Scientist: The target is a dynein light chain from rosid plants, with this sequence: MSGGRRRSFCGTHVDLGDVFAINGVKVVSADMPPFMQIHAVDCARKTFDSMEKFTSKTLALTLKKEFDGVYGPAWHCIVGTSFGSFVTHSVGGFLYFSMDQKLYILLFKTTVQKAD

The starting design is a nanobody: QVQLAESGGGLVQPGGSLRLSCSASGGSDRIKYFGWYRQAPGKQRELVASILLIGGGRTNYADSVKGRFTISRDNVEKRVYLEMNNLKPEDTAVYYCNALDRDTNYWGQGTQVTVSS

Predicted structure:
């Protein structure tokens, strides 16, 4: 936060940057309510920090399961250091963020019926 | 329309404890997030602690207060607390309650905490 800003708050301004910074996160792209973004970032941080040995599969599964359980299916999650992606997602169901400036996490929702 | 009210600030000696309280009135059923921020004179505001009201509550703390401060909620009343233990002079600041109601951000008026001999 550089100079020129007033110190007092003026009502309804939302600043998620402090929450993201405390978790070592930068949001690259989002179509998601702010509280859900906070949830995903917290879940990713705590899951990563609790692992003795990191695997991207475990992080992705944990995030997907958490979001399916809380918000209903169908969520999808991809975790890696370098990947291309292009997805179609439900409105309000998309978050793409980095953690620790190296790990990228894509989390998105679709309306999908399970195959028999 | 949400209104936030803080209480519990005051003057305390180093090593002492205080409990801050924040109550929300109005459309508080939709609040999913509470945060405690503080601002010392001449410094930028900083996030101290937050609680996300999903599941059993997901908490986060600034490194400077971990192990000393605890954020909690009252399940019956829409109220959050900040228990501050082992207070140090550097904890002196105005403490503000913050709440997020979907996209709308609410702030209390602040409560002064002064840690001094």

How does it sit on the target?

Colleague: With each chain numbered sequentially, not by an antibody scheme, the binder's Lys32 and Tyr33 in CDR1 and Leu52 and Ile54 in CDR2 cover a helical patch around target Phe35, Ile38 and His39. Nearby, binder Arg58 forms salt bridges with target Asp42 and Glu66. Framework Leu47 rests against target Asp18, Val19 and Ile22, while CDR3 reaches target Val14 and Pro34. All these structures, and every change in binding we discuss, are computed rather than measured.

Scientist: With leucine 52 changed to phenylalanine, would the binder hold the target more firmly?

Colleague: No, far less firmly, by prediction. Leucine lies against target Ile38 and His39, whereas the phenylalanine design has no reliable placement. The ring may be too bulky to fit beside that helix. The starting design remains the current lead.

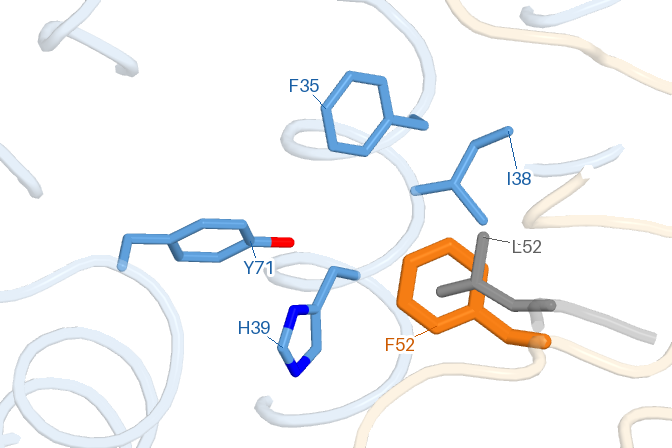
Leucine 52 to phenylalanine, with the old side chain gray, the new one orange, and target Phe35, Ile38, His39 and Tyr71 blue. These views use one predicted model apiece and draw its polar contacts as dashes; some don't hold up in repeat predictions, and the text doesn't count them.

Scientist: How does arginine 58 to tyrosine, also in CDR2, look for binding?

Colleague: Promising: predicted binding improves. Tyrosine gives up the salt bridges but keeps contact with target His39, Asp42 and Cys43, adds Lys46 and hydrogen-bonds to Glu66. The binder shifts, and its backbone bond to target Lys46 passes from Thr59 to Gly57. A broad ring with a polar tip seems to suit this partly charged surface. This becomes the current lead.

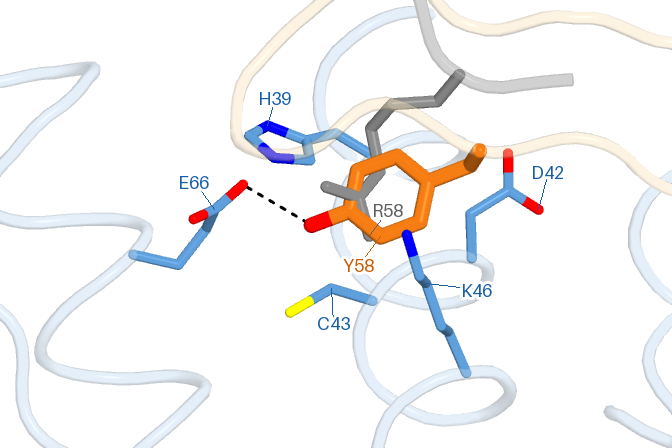
Arginine 58 to tyrosine, with target His39, Asp42, Cys43, Lys46 and Glu66.

Scientist: I need a binder at least as good as the current lead. Does glycine 57 to aspartate clear that bar?

Colleague: No, it is predicted to fall short. Glycine's backbone hydrogen bond to target Lys46 gives way to a glancing contact, and binder Leu52 loses target Phe35. Although aspartate could in principle pair with lysine, glycine's backbone freedom may matter more to this loop.

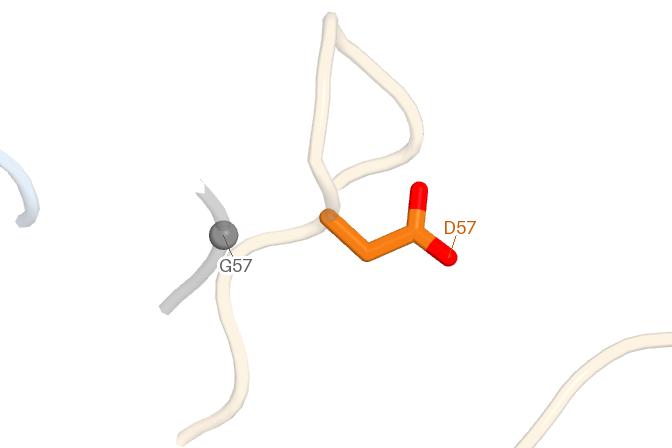
Glycine 57 to aspartate, with no target residue near enough to draw.

Scientist: What's the binding verdict on tyrosine 33 to arginine?

Colleague: Unfavorable: much weaker predicted binding. In the current lead, this CDR1 tyrosine leans on target Phe35 and Ile38. With arginine, no convincing bound arrangement emerges. Those nonpolar neighbors probably prefer a ring to a flexible, charged chain.

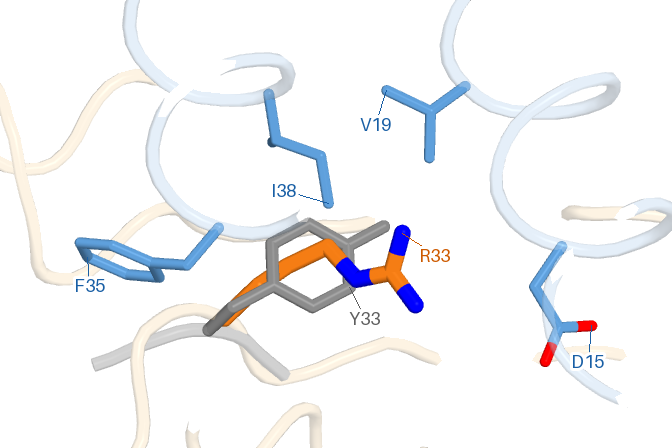
Tyrosine 33 to arginine, overlaid on the earlier design's pose, with target Asp15, Val19, Phe35 and Ile38.

Scientist: What would you anticipate from leucine 52 to valine together with tyrosine 58 to isoleucine?

Colleague: A steep decline in modelled binding. Leucine meets target Phe35 and His39, and tyrosine bonds to target Glu66, but the new design cannot be placed with confidence. Both replacements shorten the side chain, so lost reach is plausible, though neither can be blamed separately.

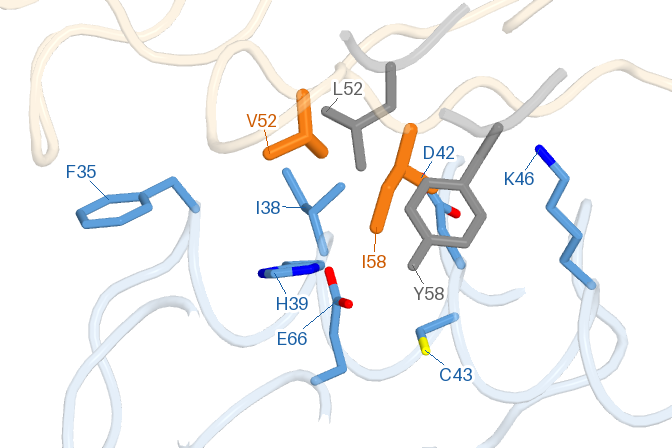
Leucine 52 to valine and tyrosine 58 to isoleucine, with target residues including Phe35, His39, Asp42 and Glu66.

Scientist: Would tyrosine 58 to glutamine give a firmer hold?

Colleague: No, the expected hold is weaker. Of tyrosine's target partners, glutamine keeps only Asp42. The binder shifts, gaining a backbone bond to target Asp18 but losing the one to Lys46. A polar tip without the ring appears insufficient.

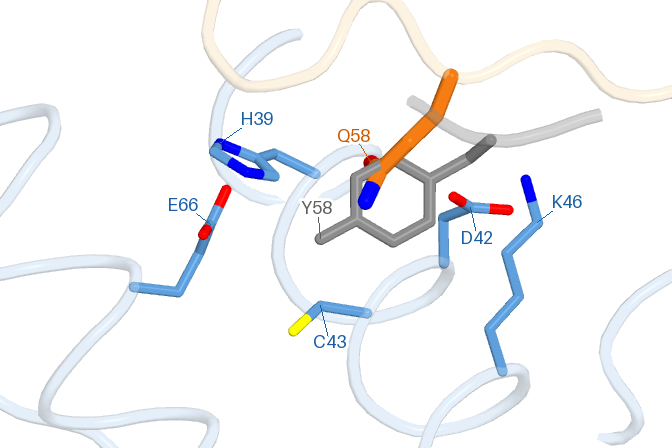
Tyrosine 58 to glutamine, with target His39, Asp42, Cys43, Lys46 and Glu66.

Scientist: How does aspartate 101 to serine look, over in CDR3?

Colleague: Promising, with better computed binding. Aspartate has no steady target partner, and serine only grazes target Phe35, so the benefit seems indirect. As the binder resettles, its Arg102 meets target Phe35 and its Leu47 makes a backbone hydrogen bond to target Asp18. In exchange, binder Leu52 and Leu100 leave that phenylalanine, and binder Gly57 loses its bond. The current lead now carries Tyr58 and Ser101.

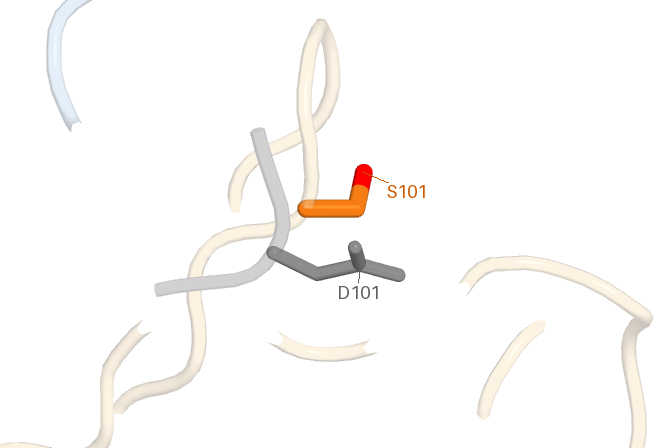
Aspartate 101 to serine, with no target residue close enough to show.

Scientist: Is arginine 102 to histidine at least as good as that design?

Colleague: Yes, it roughly matches it in predicted binding. Histidine keeps the contact with target Phe35 and adds Pro33, suggesting that either side chain can cover this spot. With no clear gain, the current lead keeps arginine.

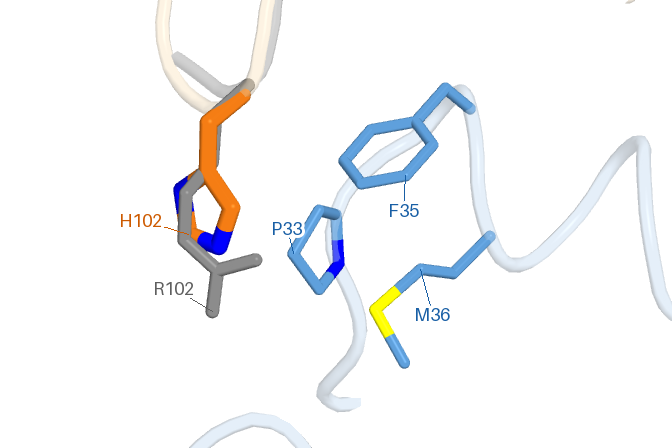
Arginine 102 to histidine, with target Pro33, Phe35 and Met36.

Scientist: What's the verdict on tyrosine 33 to methionine plus tyrosine 58 to arginine?

Colleague: Unfavorable: binding is computed to be far weaker. Binder Tyr33 now touches target Val19 and Ile38, and Tyr58 lies along the helix, but the new design has no trustworthy pose. The starting design docks with Arg58, which casts suspicion on methionine without isolating its effect.

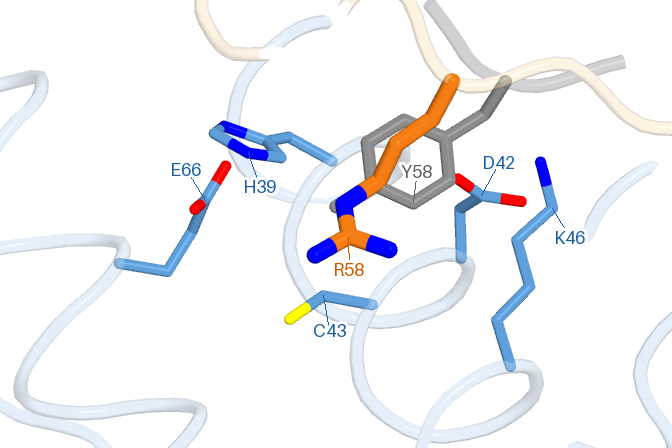
Tyrosine 58 to arginine, with target His39, Asp42, Cys43, Lys46 and Glu66.

Scientist: What would you expect if tyrosine 58 to arginine came with leucine 52 to valine?

Colleague: A large predicted decline. Leucine sits against target Ile38 and His39 in the current lead, while this design's position is too uncertain to read contacts from. Both Val52 designs fare badly, hinting that valine is too short, but both also remove Tyr58.

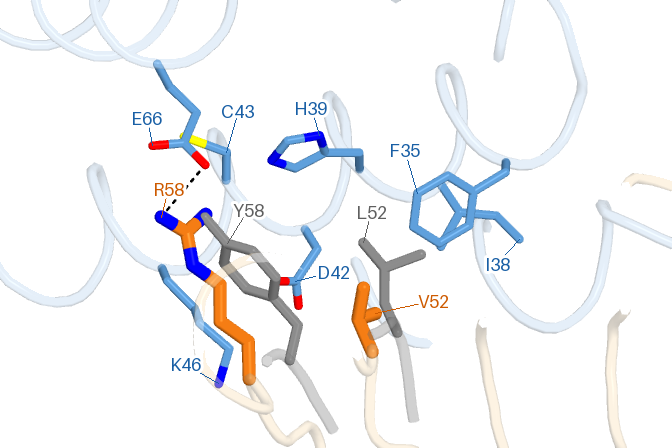
Leucine 52 to valine and tyrosine 58 to arginine, with target residues including Ile38, His39, Asp42 and Glu66.

Scientist: Would the binder grip more firmly with leucine 100 changed to phenylalanine?

Colleague: No, its modelled grip is far weaker. This CDR3 side chain switches from target Val14 to Phe35, which binder Arg102 no longer touches. The backbone bond to target Asp18 disappears, although the one to Lys46 returns. The ring may displace a more useful arrangement of the loop.

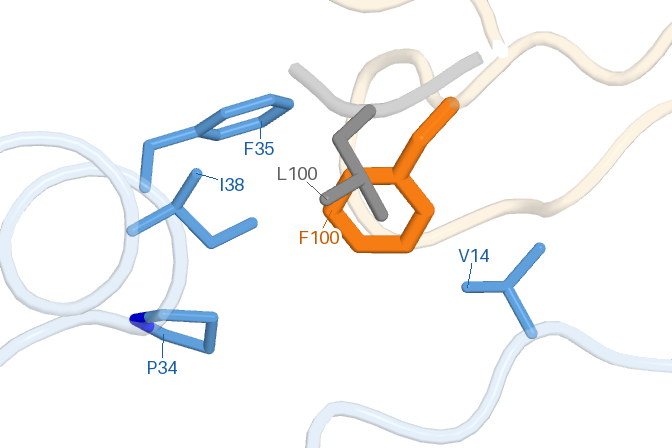
Leucine 100 to phenylalanine, with target Val14, Pro34, Phe35 and Ile38.

Scientist: How does tyrosine 58 to arginine look alongside serine 101 to phenylalanine?

Colleague: Poor; predicted binding deteriorates. Arginine restores the salt bridges to target Asp42 and Glu66, but phenylalanine finds no lasting partner. Binder Leu47 loses its bond to target Asp18, and binder Arg102 leaves target Phe35. Both earlier helpful replacements are removed at once, so their shares of the loss are unclear.

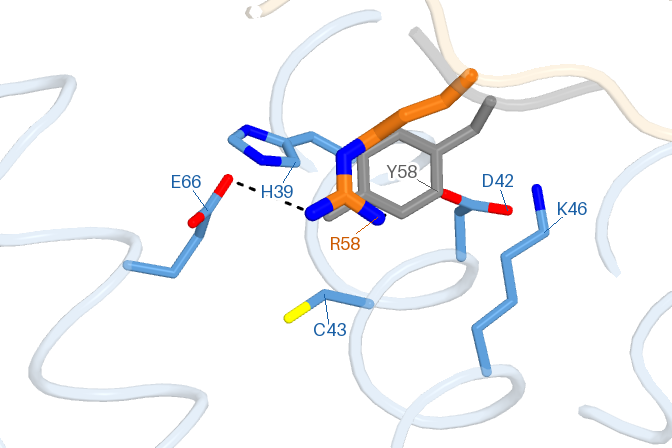
Tyrosine 58 to arginine, beside target His39, Asp42, Cys43, Lys46 and Glu66.

Scientist: Does leucine 52 to tryptophan clear the bar set by the current lead?

Colleague: No, it falls far short in the predictions. Leucine's fit against target Ile38 and His39 gives way to an unresolved pose. As with phenylalanine here, the likely explanation is too little room for an aromatic side chain.

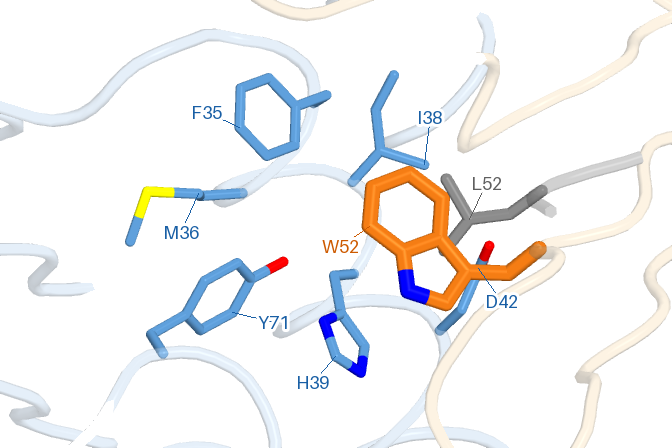
Leucine 52 to tryptophan, with target Phe35, Met36, Ile38, His39, Asp42 and Tyr71.

Scientist: And the verdict on leucine 52 to isoleucine?

Colleague: Unfavorable: weaker expected binding. Isoleucine touches the same target residues, Ile38 and His39, so local contacts don't explain it. Elsewhere, binder Ile54 gains target Tyr71, and the backbone bond to target Asp18 is lost. Branching closer to the backbone may alter how the binder sits.

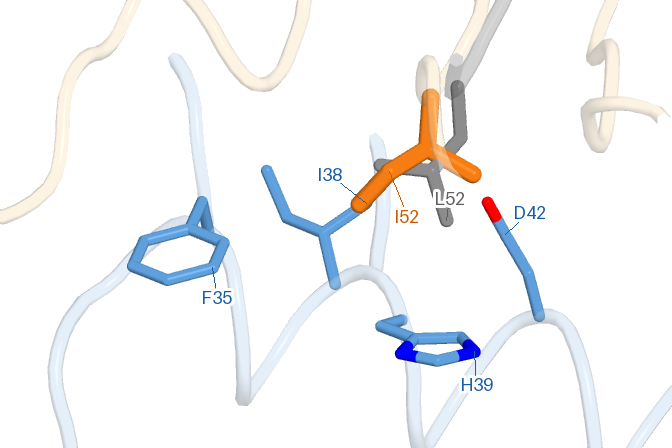
Leucine 52 to isoleucine, with target Phe35, Ile38, His39 and Asp42.

Scientist: What outcome would you anticipate for lysine 32 to glutamate, in CDR1?

Colleague: A decline in computed binding. Either side chain lies against target Phe35, but with glutamate, binder Arg102 loses that ring and binder Leu47 loses its bond to target Asp18. Reversing the charge may disturb the neighboring loops, though no broken salt bridge accounts for it.

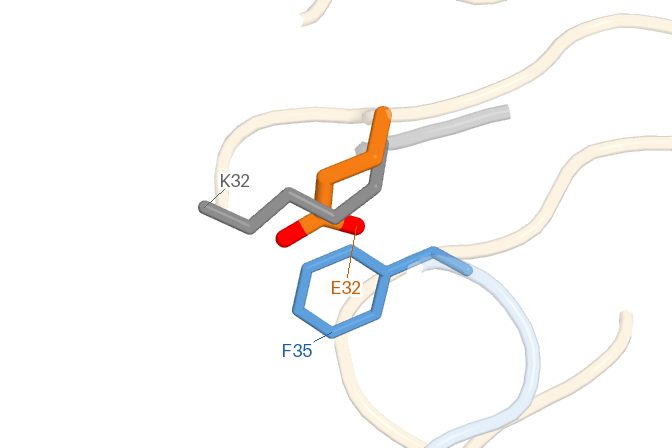
Lysine 32 to glutamate, with target Phe35.

Scientist: Would leucine 52 to isoleucine with tyrosine 58 to leucine hold more firmly?

Colleague: No, much less firmly, as modelled. Position 52 keeps its partners, but Leu58 lacks tyrosine's contact with target His39 and its bond to Glu66. Binder Arg45 gains a salt bridge to target Asp18, while the backbone bond there is lost. Isoleucine alone costs less, so removing tyrosine seems to deepen the loss.

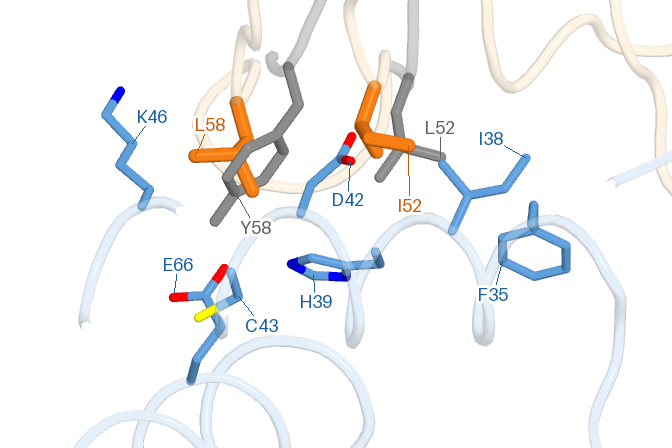
Leucine 52 to isoleucine and tyrosine 58 to leucine, with target residues including Ile38, His39, Lys46 and Glu66.

Scientist: How about glycine 55 to serine combined with tyrosine 58 to histidine?

Colleague: Poor; predicted binding deteriorates sharply. In CDR2, serine turns glycine's faint contact with target Glu66 into a hydrogen bond. Histidine bonds to target Asp42 and touches Lys46, but gives up His39, Cys43 and Glu66. The backbone bond to target Asp18 also goes. The new bonds apparently cannot compensate, though neither replacement is seen alone.

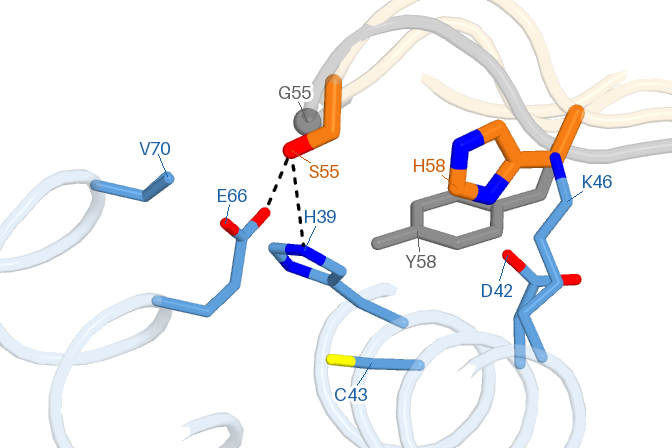
Glycine 55 to serine and tyrosine 58 to histidine, with target residues including His39, Asp42, Lys46 and Glu66.

Scientist: Does isoleucine 54 to valine with asparagine 105 to serine at least equal the current lead?

Colleague: Yes, and it is predicted to surpass it. Valine keeps target Phe35 and His39 but releases Val70. In CDR3, asparagine rests on target His13 and Val14, whereas serine only brushes Arg7, Thr12 and Val14. Smaller side chains might ease the fit, but these contacts neither explain the gain nor assign it to one replacement. Both are carried forward.

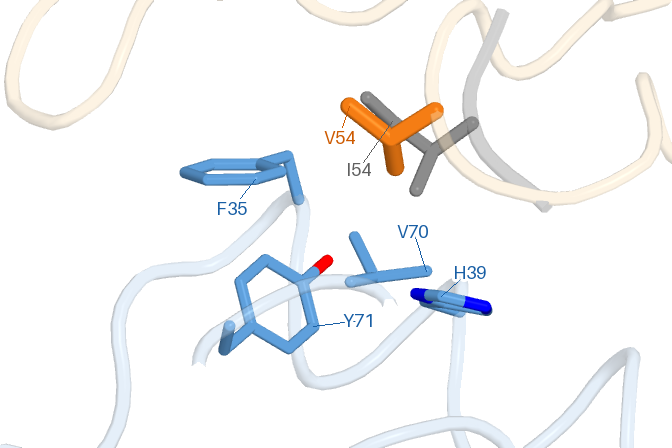
Isoleucine 54 to valine, with target Phe35, His39, Val70 and Tyr71.

Scientist: Which design is best overall?

Colleague: That one, combining Val54, Tyr58, Ser101 and Ser105: QVQLAESGGGLVQPGGSLRLSCSASGGSDRIKYFGWYRQAPGKQRELVASILLVGGGYTNYADSVKGRFTISRDNVEKRVYLEMNNLKPEDTAVYYCNALSRDTSYWGQGTQVTVSS

Its predicted binding is far better than the starting design's, and its interface is modelled with confidence.

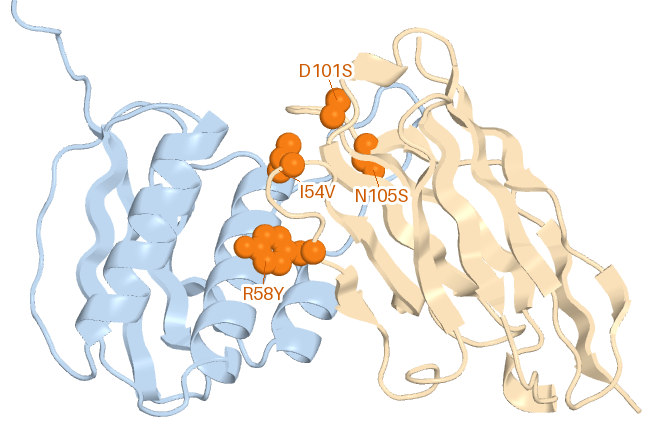
The final complex, with the target pale blue, the binder pale orange, and side chains that differ from the start as orange spheres.

Scientist: So what does this target want from a binder?

Colleague: The predictions favor close coverage of the target helix from Phe35 to Lys46. At binder position 58, that means tyrosine, lying along the helix and hydrogen-bonding to target Glu66. They favor leucine at 52 beside target His39, tyrosine at 33 against target Ile38, and glycine at 57. Around target Phe35, they favor binder Lys32, Leu100, a small serine at 101, and arginine or histidine at 102. The smaller Val54 and Ser105 are supported only as a pair. In the framework, Leu47's backbone bond to target Asp18 accompanies the best designs, though it is not sufficient alone.

They discourage aromatic bulk at binder positions 52 and 100, different branching at 52, arginine at 33, acidic side chains at 32 and 57, and giving up Tyr58, even in exchange for salt bridges.